Side-chain replacements in a minibinder against a SnoaL-like protein

The site on the SnoaL-like domain-containing protein from Pucciniales posed a problem of mixed chemistry. Nonpolar methionine, valine and leucine side chains lay among lysines, arginines and exposed loop backbone, so a binder had to cover greasy surface without stranding polar groups away from water. All structures and binding effects described here were computed, and none was measured.

Target sequence: MENPVTDVENVIRSLTEPNKASTMGMNVEKYFTEDAVLYHPFFRVTGRGGIKGIYKTLRMGTIDQKIEFHAVMFNEDKTQVTVDLTEHMNARGVPQQSGRVGLRLIVRLHLIHDTDGKYRVTKQEDNFSSDSAAIGLPVMPGLSSMVRVMKMLSGLYIGGLGNFFLSRGWFGQ

Starting minibinder, 71 residues: MSPEEKAAIALYEVFELFDNDGDDFEDIANKLKKELKDIYKETSDDDKELKALIIWLIRVLENLKEERRKQ

Predicted starting complex, target first:
């Protein structure tokens, strides 16, 4: 991103709102450093490949994502940003009238000013709101299914299918 | 293979399908849906969690097909 103050909202939308997983993957390549890390309450990954896997997993479980921004706050040198947002979404495979939920997140991004003059994310930290129906996970039905998915794929890892789908980008490296 | 192992393989294939932008998307989705229905029939009625996961995967495939048609 050329200017984090003007760009960060569109960067976050470009990682979450696209309908195609391939588009989300391209935006991970564009905006994250090669060695970037993502810390989430349920997942921790290193590298663009793992980060693409996380966003693809989110897309598998949810549809019609829209981001509502409440506040965007920067440190003095614009290398750390705190974003207060709500993700609005439906669980995939659930009737949309009864499945629309909002997930309030505090997202911390650590940025570097890269050698090509662009800012890139080197660390993302996702934090659930302290009023957290979201910590209970029943408000995000697709997430429960994804936890089940990851457990099953981990069981098959010994059988040669490789790591669970969150590591897909690592095989492509 | 057990129904659990078959379902996990099918799940991996559904996950791979999300990257498929090709003309064979619909054929692969339909094949996976049929495989999941067969796995459902093989799964014991006592294994309610696995049956629920299989049903959810079938619904994911149906929803993904509909989403791609609207694009």
């Amino acid at each position: 991103m050329e200017n984090p103050v003007t760009d960060v909202e569109n960067v976050i939308r470009s990682l979450t709102e696209p309908n195609k997983a391939s588009t989300m993957g391209m935006n991970v390549e564009k905006y994250f450093t090669e060695d970037a890390v993502l810390y989430h309450p349920f997942f921790r990954v290193t590298g663009r490949g793992g980060i693409k896997g996380i966003y693809k997993t989110l897309r598998m479980g949810t549809i019609d994502q829209k981001i509502e921004f409440h506040a965007v706050m920067f440190n003095e040198d614009k290398t750390q940003v705190t974003v207060d947002l709500t993700e609005h979404m439906n669980a995939r495979g659930v009737p949309q009238q009864s499945g629309r939920v909002g997930l309030r997140l505090i997202v911390r991004l650590h940025l570097i000013h890269d050698t090509d003059g662009k800012y890139r994310v080197t660390k993302q930290e996702d934090n659930f709101s302290s009023d957290s129906a979201a910590i209970g996970l029943p408000v995000m039905p697709g997430l429960s299914s994804m936890v089940r998915v990851m457990k099953m794929l981990s069981g098959l890892y010994i059988g040669g299918l490789g790591n669970f789908f969150l590591s897909r980008g690592w095989f492509g490296q | 293979m057990s129904p659990e192992e078959k379902a996990a393989i099918a799940l991996y294939e559904v996950f791979e399908l999300f990257d498929n932008d090709g003309d064979d998307f619909e054929d692969i989705a339909n094949k996976l849906k049929k495989e999941l229905k067969d796995i459902y029939k093989e799964t014991s009625d006592d294994d309610k969690e696995l049956k629920a996961l299989i049903i959810w995967l079938i619904r994911v495939l149906e929803n993904l097909k509909e989403e791609r048609r609207k694009q």

Each variant was compared with the parent sequence, meaning the best design at that point. All replacements were made in the binder.

The replacement F18E was made in helix 1, and the predicted outcome was a decline in binding. Phe18 had rested against the target's Met60 and Arg92. The glutamate could not be placed reliably, but a small charged group was presumably a poor substitute for a ring lying against methionine and the long arginine side chain. Phe18 was kept.

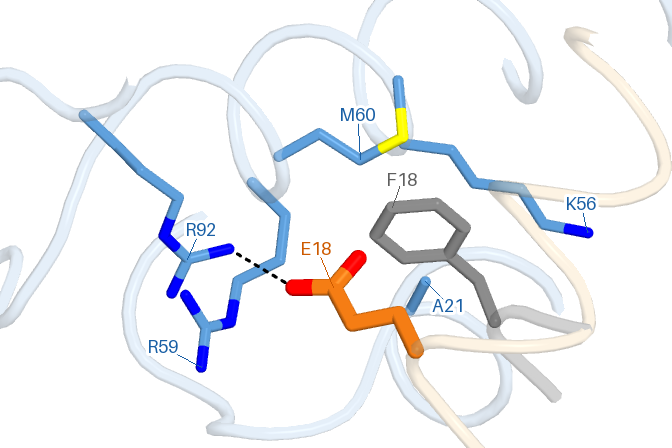
F18E is shown near target Lys56, Met60 and Arg92, with the old side chain gray, the new one orange and target residues blue. Each close-up shows one of several predicted models, with close polar atoms joined by dashes; only those that persist from model to model count as bonds in the text.

The F15G variant looked like a wash in the prediction. In helix 1, Phe15 had touched the target's Lys56 and formed a backbone hydrogen bond with it. No dependable geometry emerged for the glycine, although the tolerance for losing the whole ring suggested that phenylalanine contributed little here. The parent sequence stayed as it was.

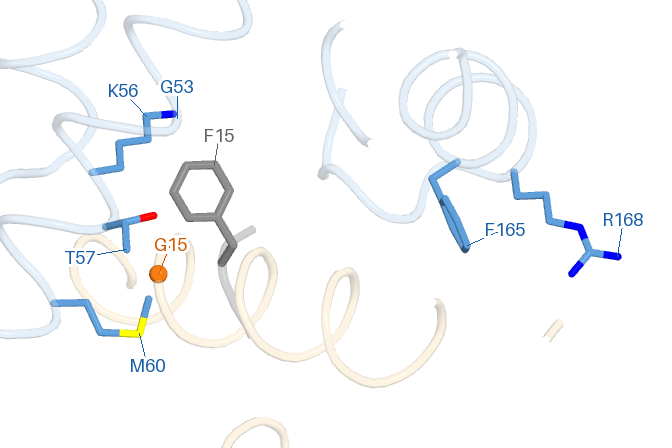
F15G is shown with target Gly53, Lys56, Thr57 and Met60.

The V60A variant was expected to bind less strongly. The binder's Val60, in helix 3, had leaned on the target's Arg92. The position of the alanine was uncertain, but removing two methyl groups plausibly took away nonpolar support for the arginine side chain. Valine was retained.

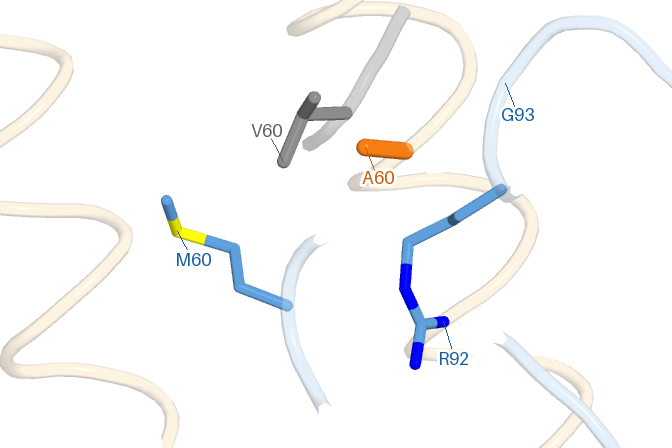
V60A is shown with target Met60, Arg92 and Gly93.

For F15Y, computed binding was about level with the parent sequence. Tyrosine added a hydroxyl to the ring that had met the target's Lys56, and the structure was too uncertain to show whether that group found a partner. Neither deleting the ring nor adding a hydroxyl had made much difference, and Phe15 remained.

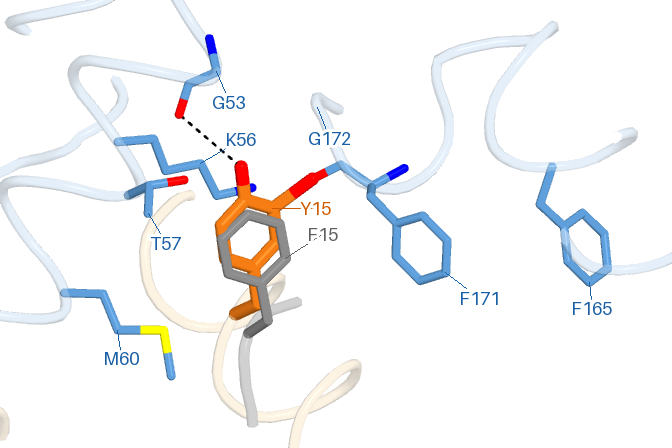
F15Y is shown with target Lys56, Thr57, Met60 and Phe165.

When E5M was introduced near the start of helix 1, the predicted result was essentially no change. Glu5 had lain against the target's Leu156, whereas methionine found no lasting contact, despite being the more natural chemical match for leucine. Elsewhere, the binder's Leu11 picked up a contact with target Leu153. The loss and gain may have offset each other, and the replacement was not carried forward.

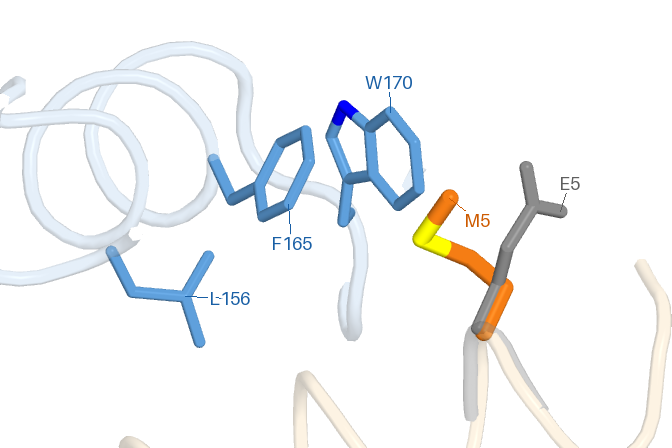
E5M is shown with target Leu156, Phe165 and Trp170.

The F18H variant looked about as good as the parent sequence in the model. It was unclear whether histidine preserved the contacts of Phe18 with target Met60 and Arg92, because its placement was unresolved. Since glutamate had fared worse, a reasonable inference was that a flat ring of roughly this size mattered, and that some polarity within it was acceptable. Phe18 stayed.

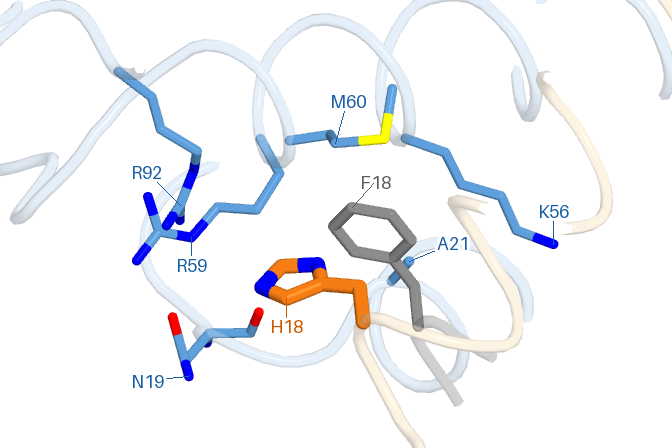
F18H is shown with target Lys56, Arg59, Met60 and Arg92.

The N63E variant was predicted to bind more strongly. Asn63, in helix 3, had lain along the target's Arg92 and hydrogen bonded to it. Glutamate kept the packing, formed a salt bridge with that arginine and added a hydrogen bond to the backbone of target Gly93. The binder's Arg59 also gained a hydrogen bond to the same glycine's backbone. A carboxylate probably suited this loop because it could pair with the positive charge and accept a backbone hydrogen bond at once. This variant became the parent sequence.

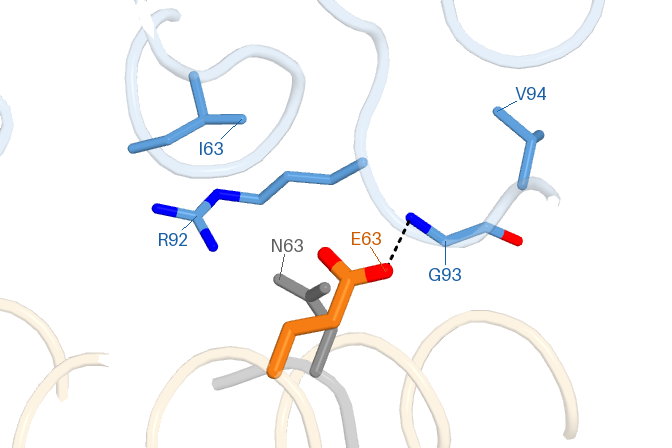
N63E is shown with target Ile63, Arg92, Gly93 and Val94.

For A8Y+W56Y, modelled binding was greatly weakened. Ala8, in helix 1, had only grazed the target's Met152. Trp56, in helix 3, had covered target Met60 and Gly93 and hydrogen bonded to the backbone of Arg92. Neither tyrosine could be located with confidence. A large ring might have crowded position 8, or losing the indole might have undone both packing and hydrogen bonding at position 56, but the two effects could not be separated. Both replacements were dropped.

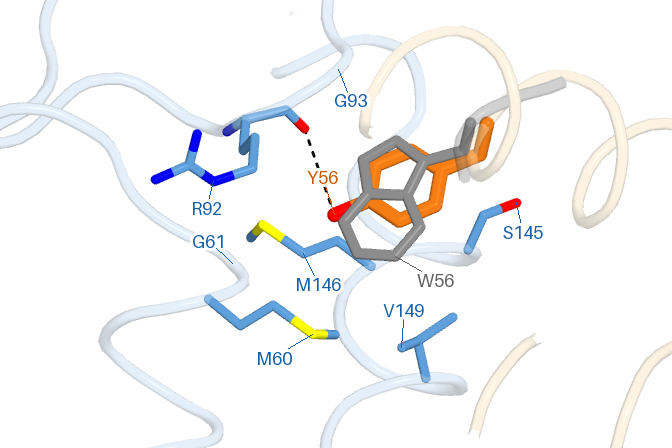
W56Y is shown with target Met60, Arg92, Gly93 and Met146.

The replacement F18Y was made, and predicted binding declined steeply. In this parent sequence, Phe18 had been nestled among the target's Lys56, Met60 and Arg92. The variant gave no trustworthy arrangement to inspect. Because histidine had been tolerated, polarity alone seemed an unlikely cause, and the extra length of a hydroxyl at the ring tip was a more plausible one. Phenylalanine was kept.

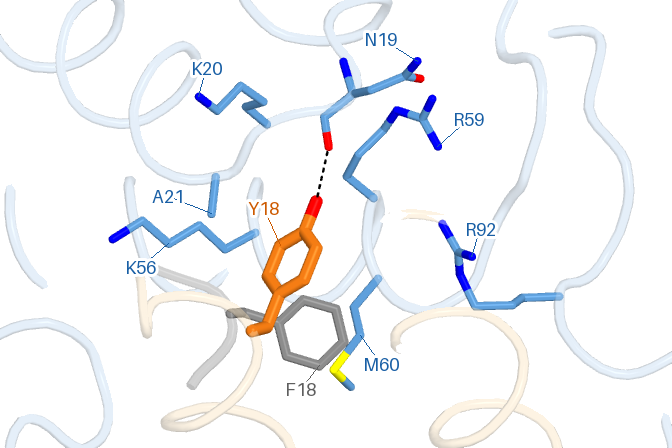
F18Y is shown with target Ala21, Lys56, Arg59, Met60 and Arg92.

The L64H variant looked like a large step backward in the calculation. Leu64, in helix 3, had made only glancing contact with the target's Arg92, and the histidine had no well-defined placement. The contacts did not explain so large a loss. Leucine favors helices and may have supported the binder's own fold, though that remained conjecture. The replacement was discarded.

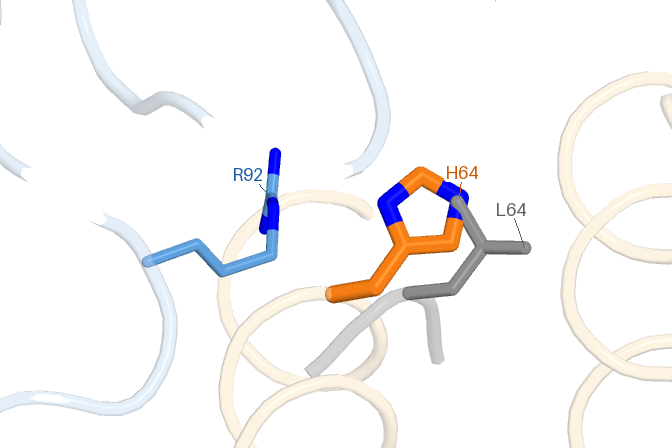
L64H is shown with target Arg92.

The L11F+E49D variant was expected to bind more tightly. In helix 1, Leu11 had contacted the target's Val149, while phenylalanine reached Met60, Met146 and Trp170 as well. In helix 3, Glu49 had scarcely met target Arg148, while aspartate formed a hydrogen bond to target Ser144 and a backbone hydrogen bond with Ser145. The broader ring seemed suited to the nonpolar patch, and the shorter acid to the serines beside it. Neither replacement was tested alone, so the gain belonged to the pair, and both joined N63E in the parent sequence.

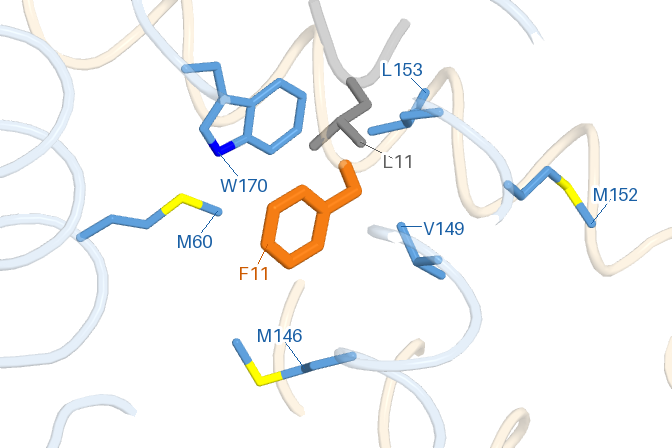
L11F is shown with target Met60, Met146, Val149 and Trp170.

For F15W, computed binding was greatly improved. By then, Phe15 lay against the target's Lys56, Thr57, Met60 and Trp170, with its backbone hydrogen bond to Lys56 intact. Tryptophan preserved all of this, extended to target Gly53 and formed a hydrogen bond with Thr57, although the binder's Glu67 lost contact with target Ile63. The indole probably helped by offering both a wider face and an NH donor. That reading fitted the neutral glycine and tyrosine results if only the larger ring system could engage the site fully, though those variants had a different parent sequence. F15W was carried forward.

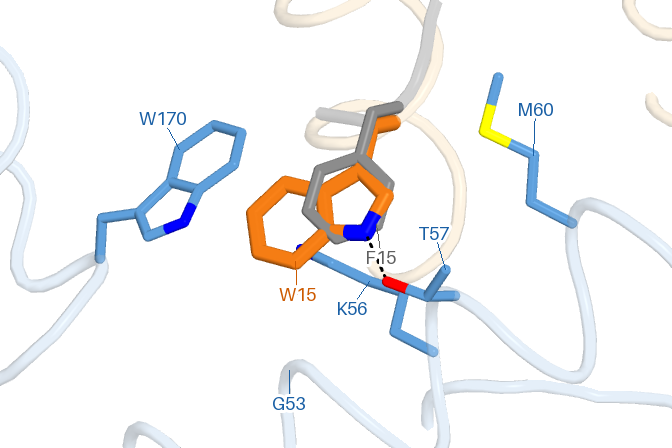
F15W is shown with target Gly53, Lys56, Thr57, Met60 and Trp170.

The binder was given E63Y, and the predicted outcome was a large decline. Tyrosine merely rested on the target's Gly93, giving up the glutamate's packing and salt bridge with Arg92 and its hydrogen bond to the Gly93 backbone. Helix 1 also lost contacts, between Ala8 and target Met152, between Asp19 and target Ser22, and in the salt bridge from Glu16 to target Lys56. Together with the earlier gain over asparagine, this suggested that the loop favored a negative charge here. Glu63 was retained.

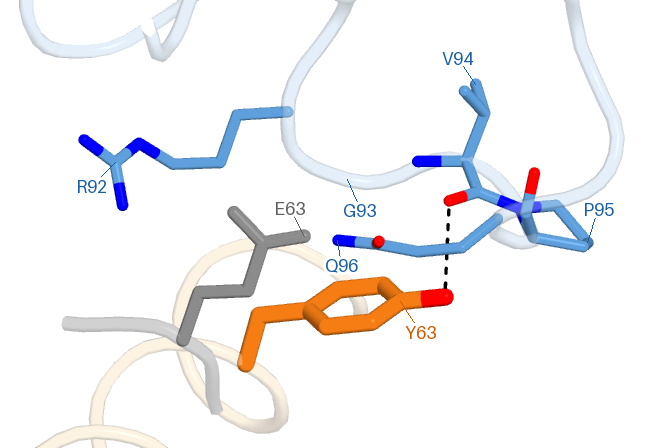
E63Y is shown with target Arg92, Gly93, Val94 and Pro95.

The D21E variant looked neutral for predicted binding. Asp21, in a binder loop, had formed a salt bridge with the target's Lys20 and a hydrogen bond with its Ser22. Glutamate maintained both and added some packing against the serine. The loop apparently could present a carboxylate from either length of side chain, and the parent sequence kept aspartate.

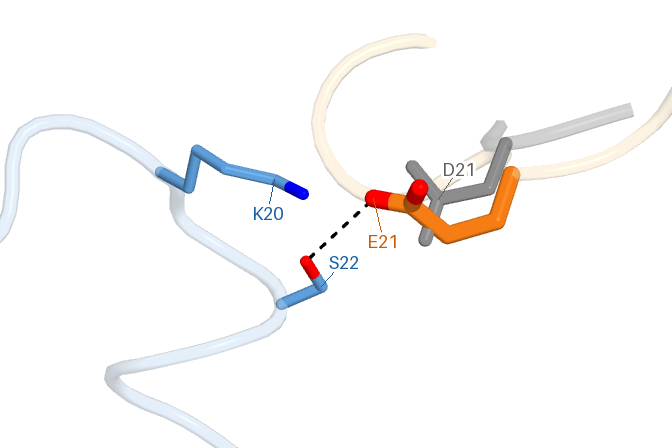
D21E is shown with target Lys20 and Ser22.

The R59Q variant was predicted to bind about as strongly as the parent sequence. The binder's Arg59, in helix 3, had touched the target's Gly93 and hydrogen bonded to its backbone. Glutamine kept the contact without the bond, and the binder's Tyr12 lost its packing against target Phe165. These interactions seemed to count for little, perhaps in part because the binder's Glu63 also held the loop. The replacement was not adopted.

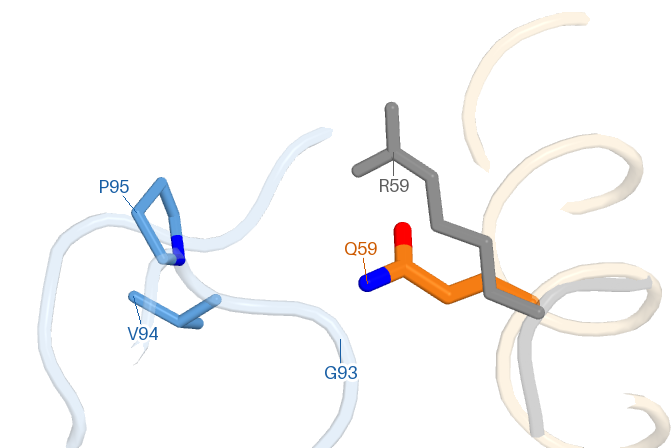
R59Q is shown with target Gly93, Val94 and Pro95.

For F18Y, now tried in the parent sequence containing Phe11, Trp15 and Asp49, modelled binding was again much weaker. Phe18 had contacted the target's Lys56, Arg59, Met60 and Arg92, whereas tyrosine held on to Lys56 and Met60 and lost both arginines. Nearby, the binder's Val14 came away from target Met60, its Asp19 came away from target Ser22, and its Glu16 lost the salt bridge to target Lys56. The pattern suggested that the hydroxyl could not be accommodated without shifting the ring and its neighbors. Phe18 was kept.

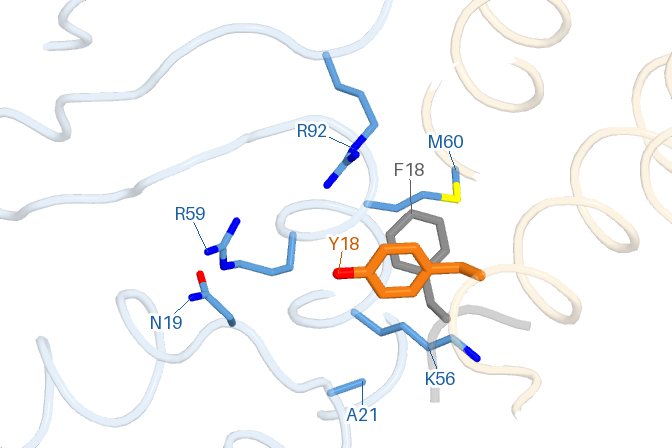
F18Y is shown with target Asn19, Lys56, Arg59, Met60 and Arg92.

The best design overall was L11F+F15W+E49D+N63E. It was predicted to bind far better than the starting minibinder, and its interface was modelled with confidence.

Final sequence: MSPEEKAAIAFYEVWELFDNDGDDFEDIANKLKKELKDIYKETSDDDKDLKALIIWLIRVLEELKEERRKQ

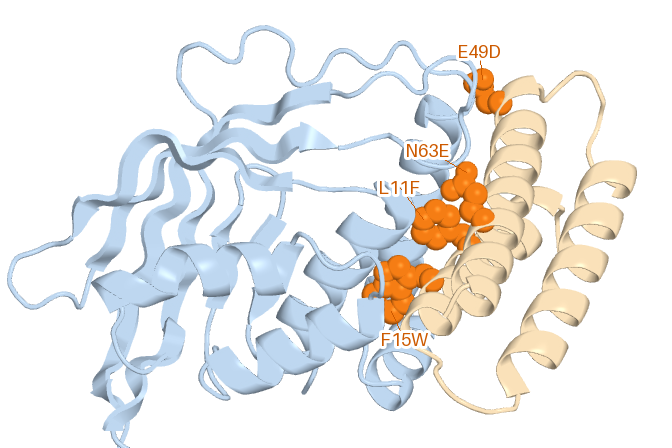
The whole final complex is shown with the target pale blue, the binder pale orange and the side chains that differ from the start as orange spheres.

The predictions favored a binder that surrounded the target's Met60 with aromatic side chains. Position 15 did best with tryptophan, which combined broad packing with a hydrogen bond to target Thr57, and position 18 called for a compact ring, either phenylalanine or histidine. Phe11 spanned the nonpolar patch around target Met146 and Val149, though its benefit was seen only together with Asp49 beside the target's serines. The binder's Trp56 completed the aromatic group. At the target's Arg92 and Gly93, the predictions preferred glutamate at binder position 63, supported by valine at position 60.

Replacements to avoid, by the same predictions, were glutamate and especially tyrosine at binder position 18, alanine at 60, tyrosine at 63, histidine at 64, and the paired tyrosines at 8 and 56. Binder positions 5, 21 and 59 each tolerated the one alternative tried, with no clear gain in expected binding.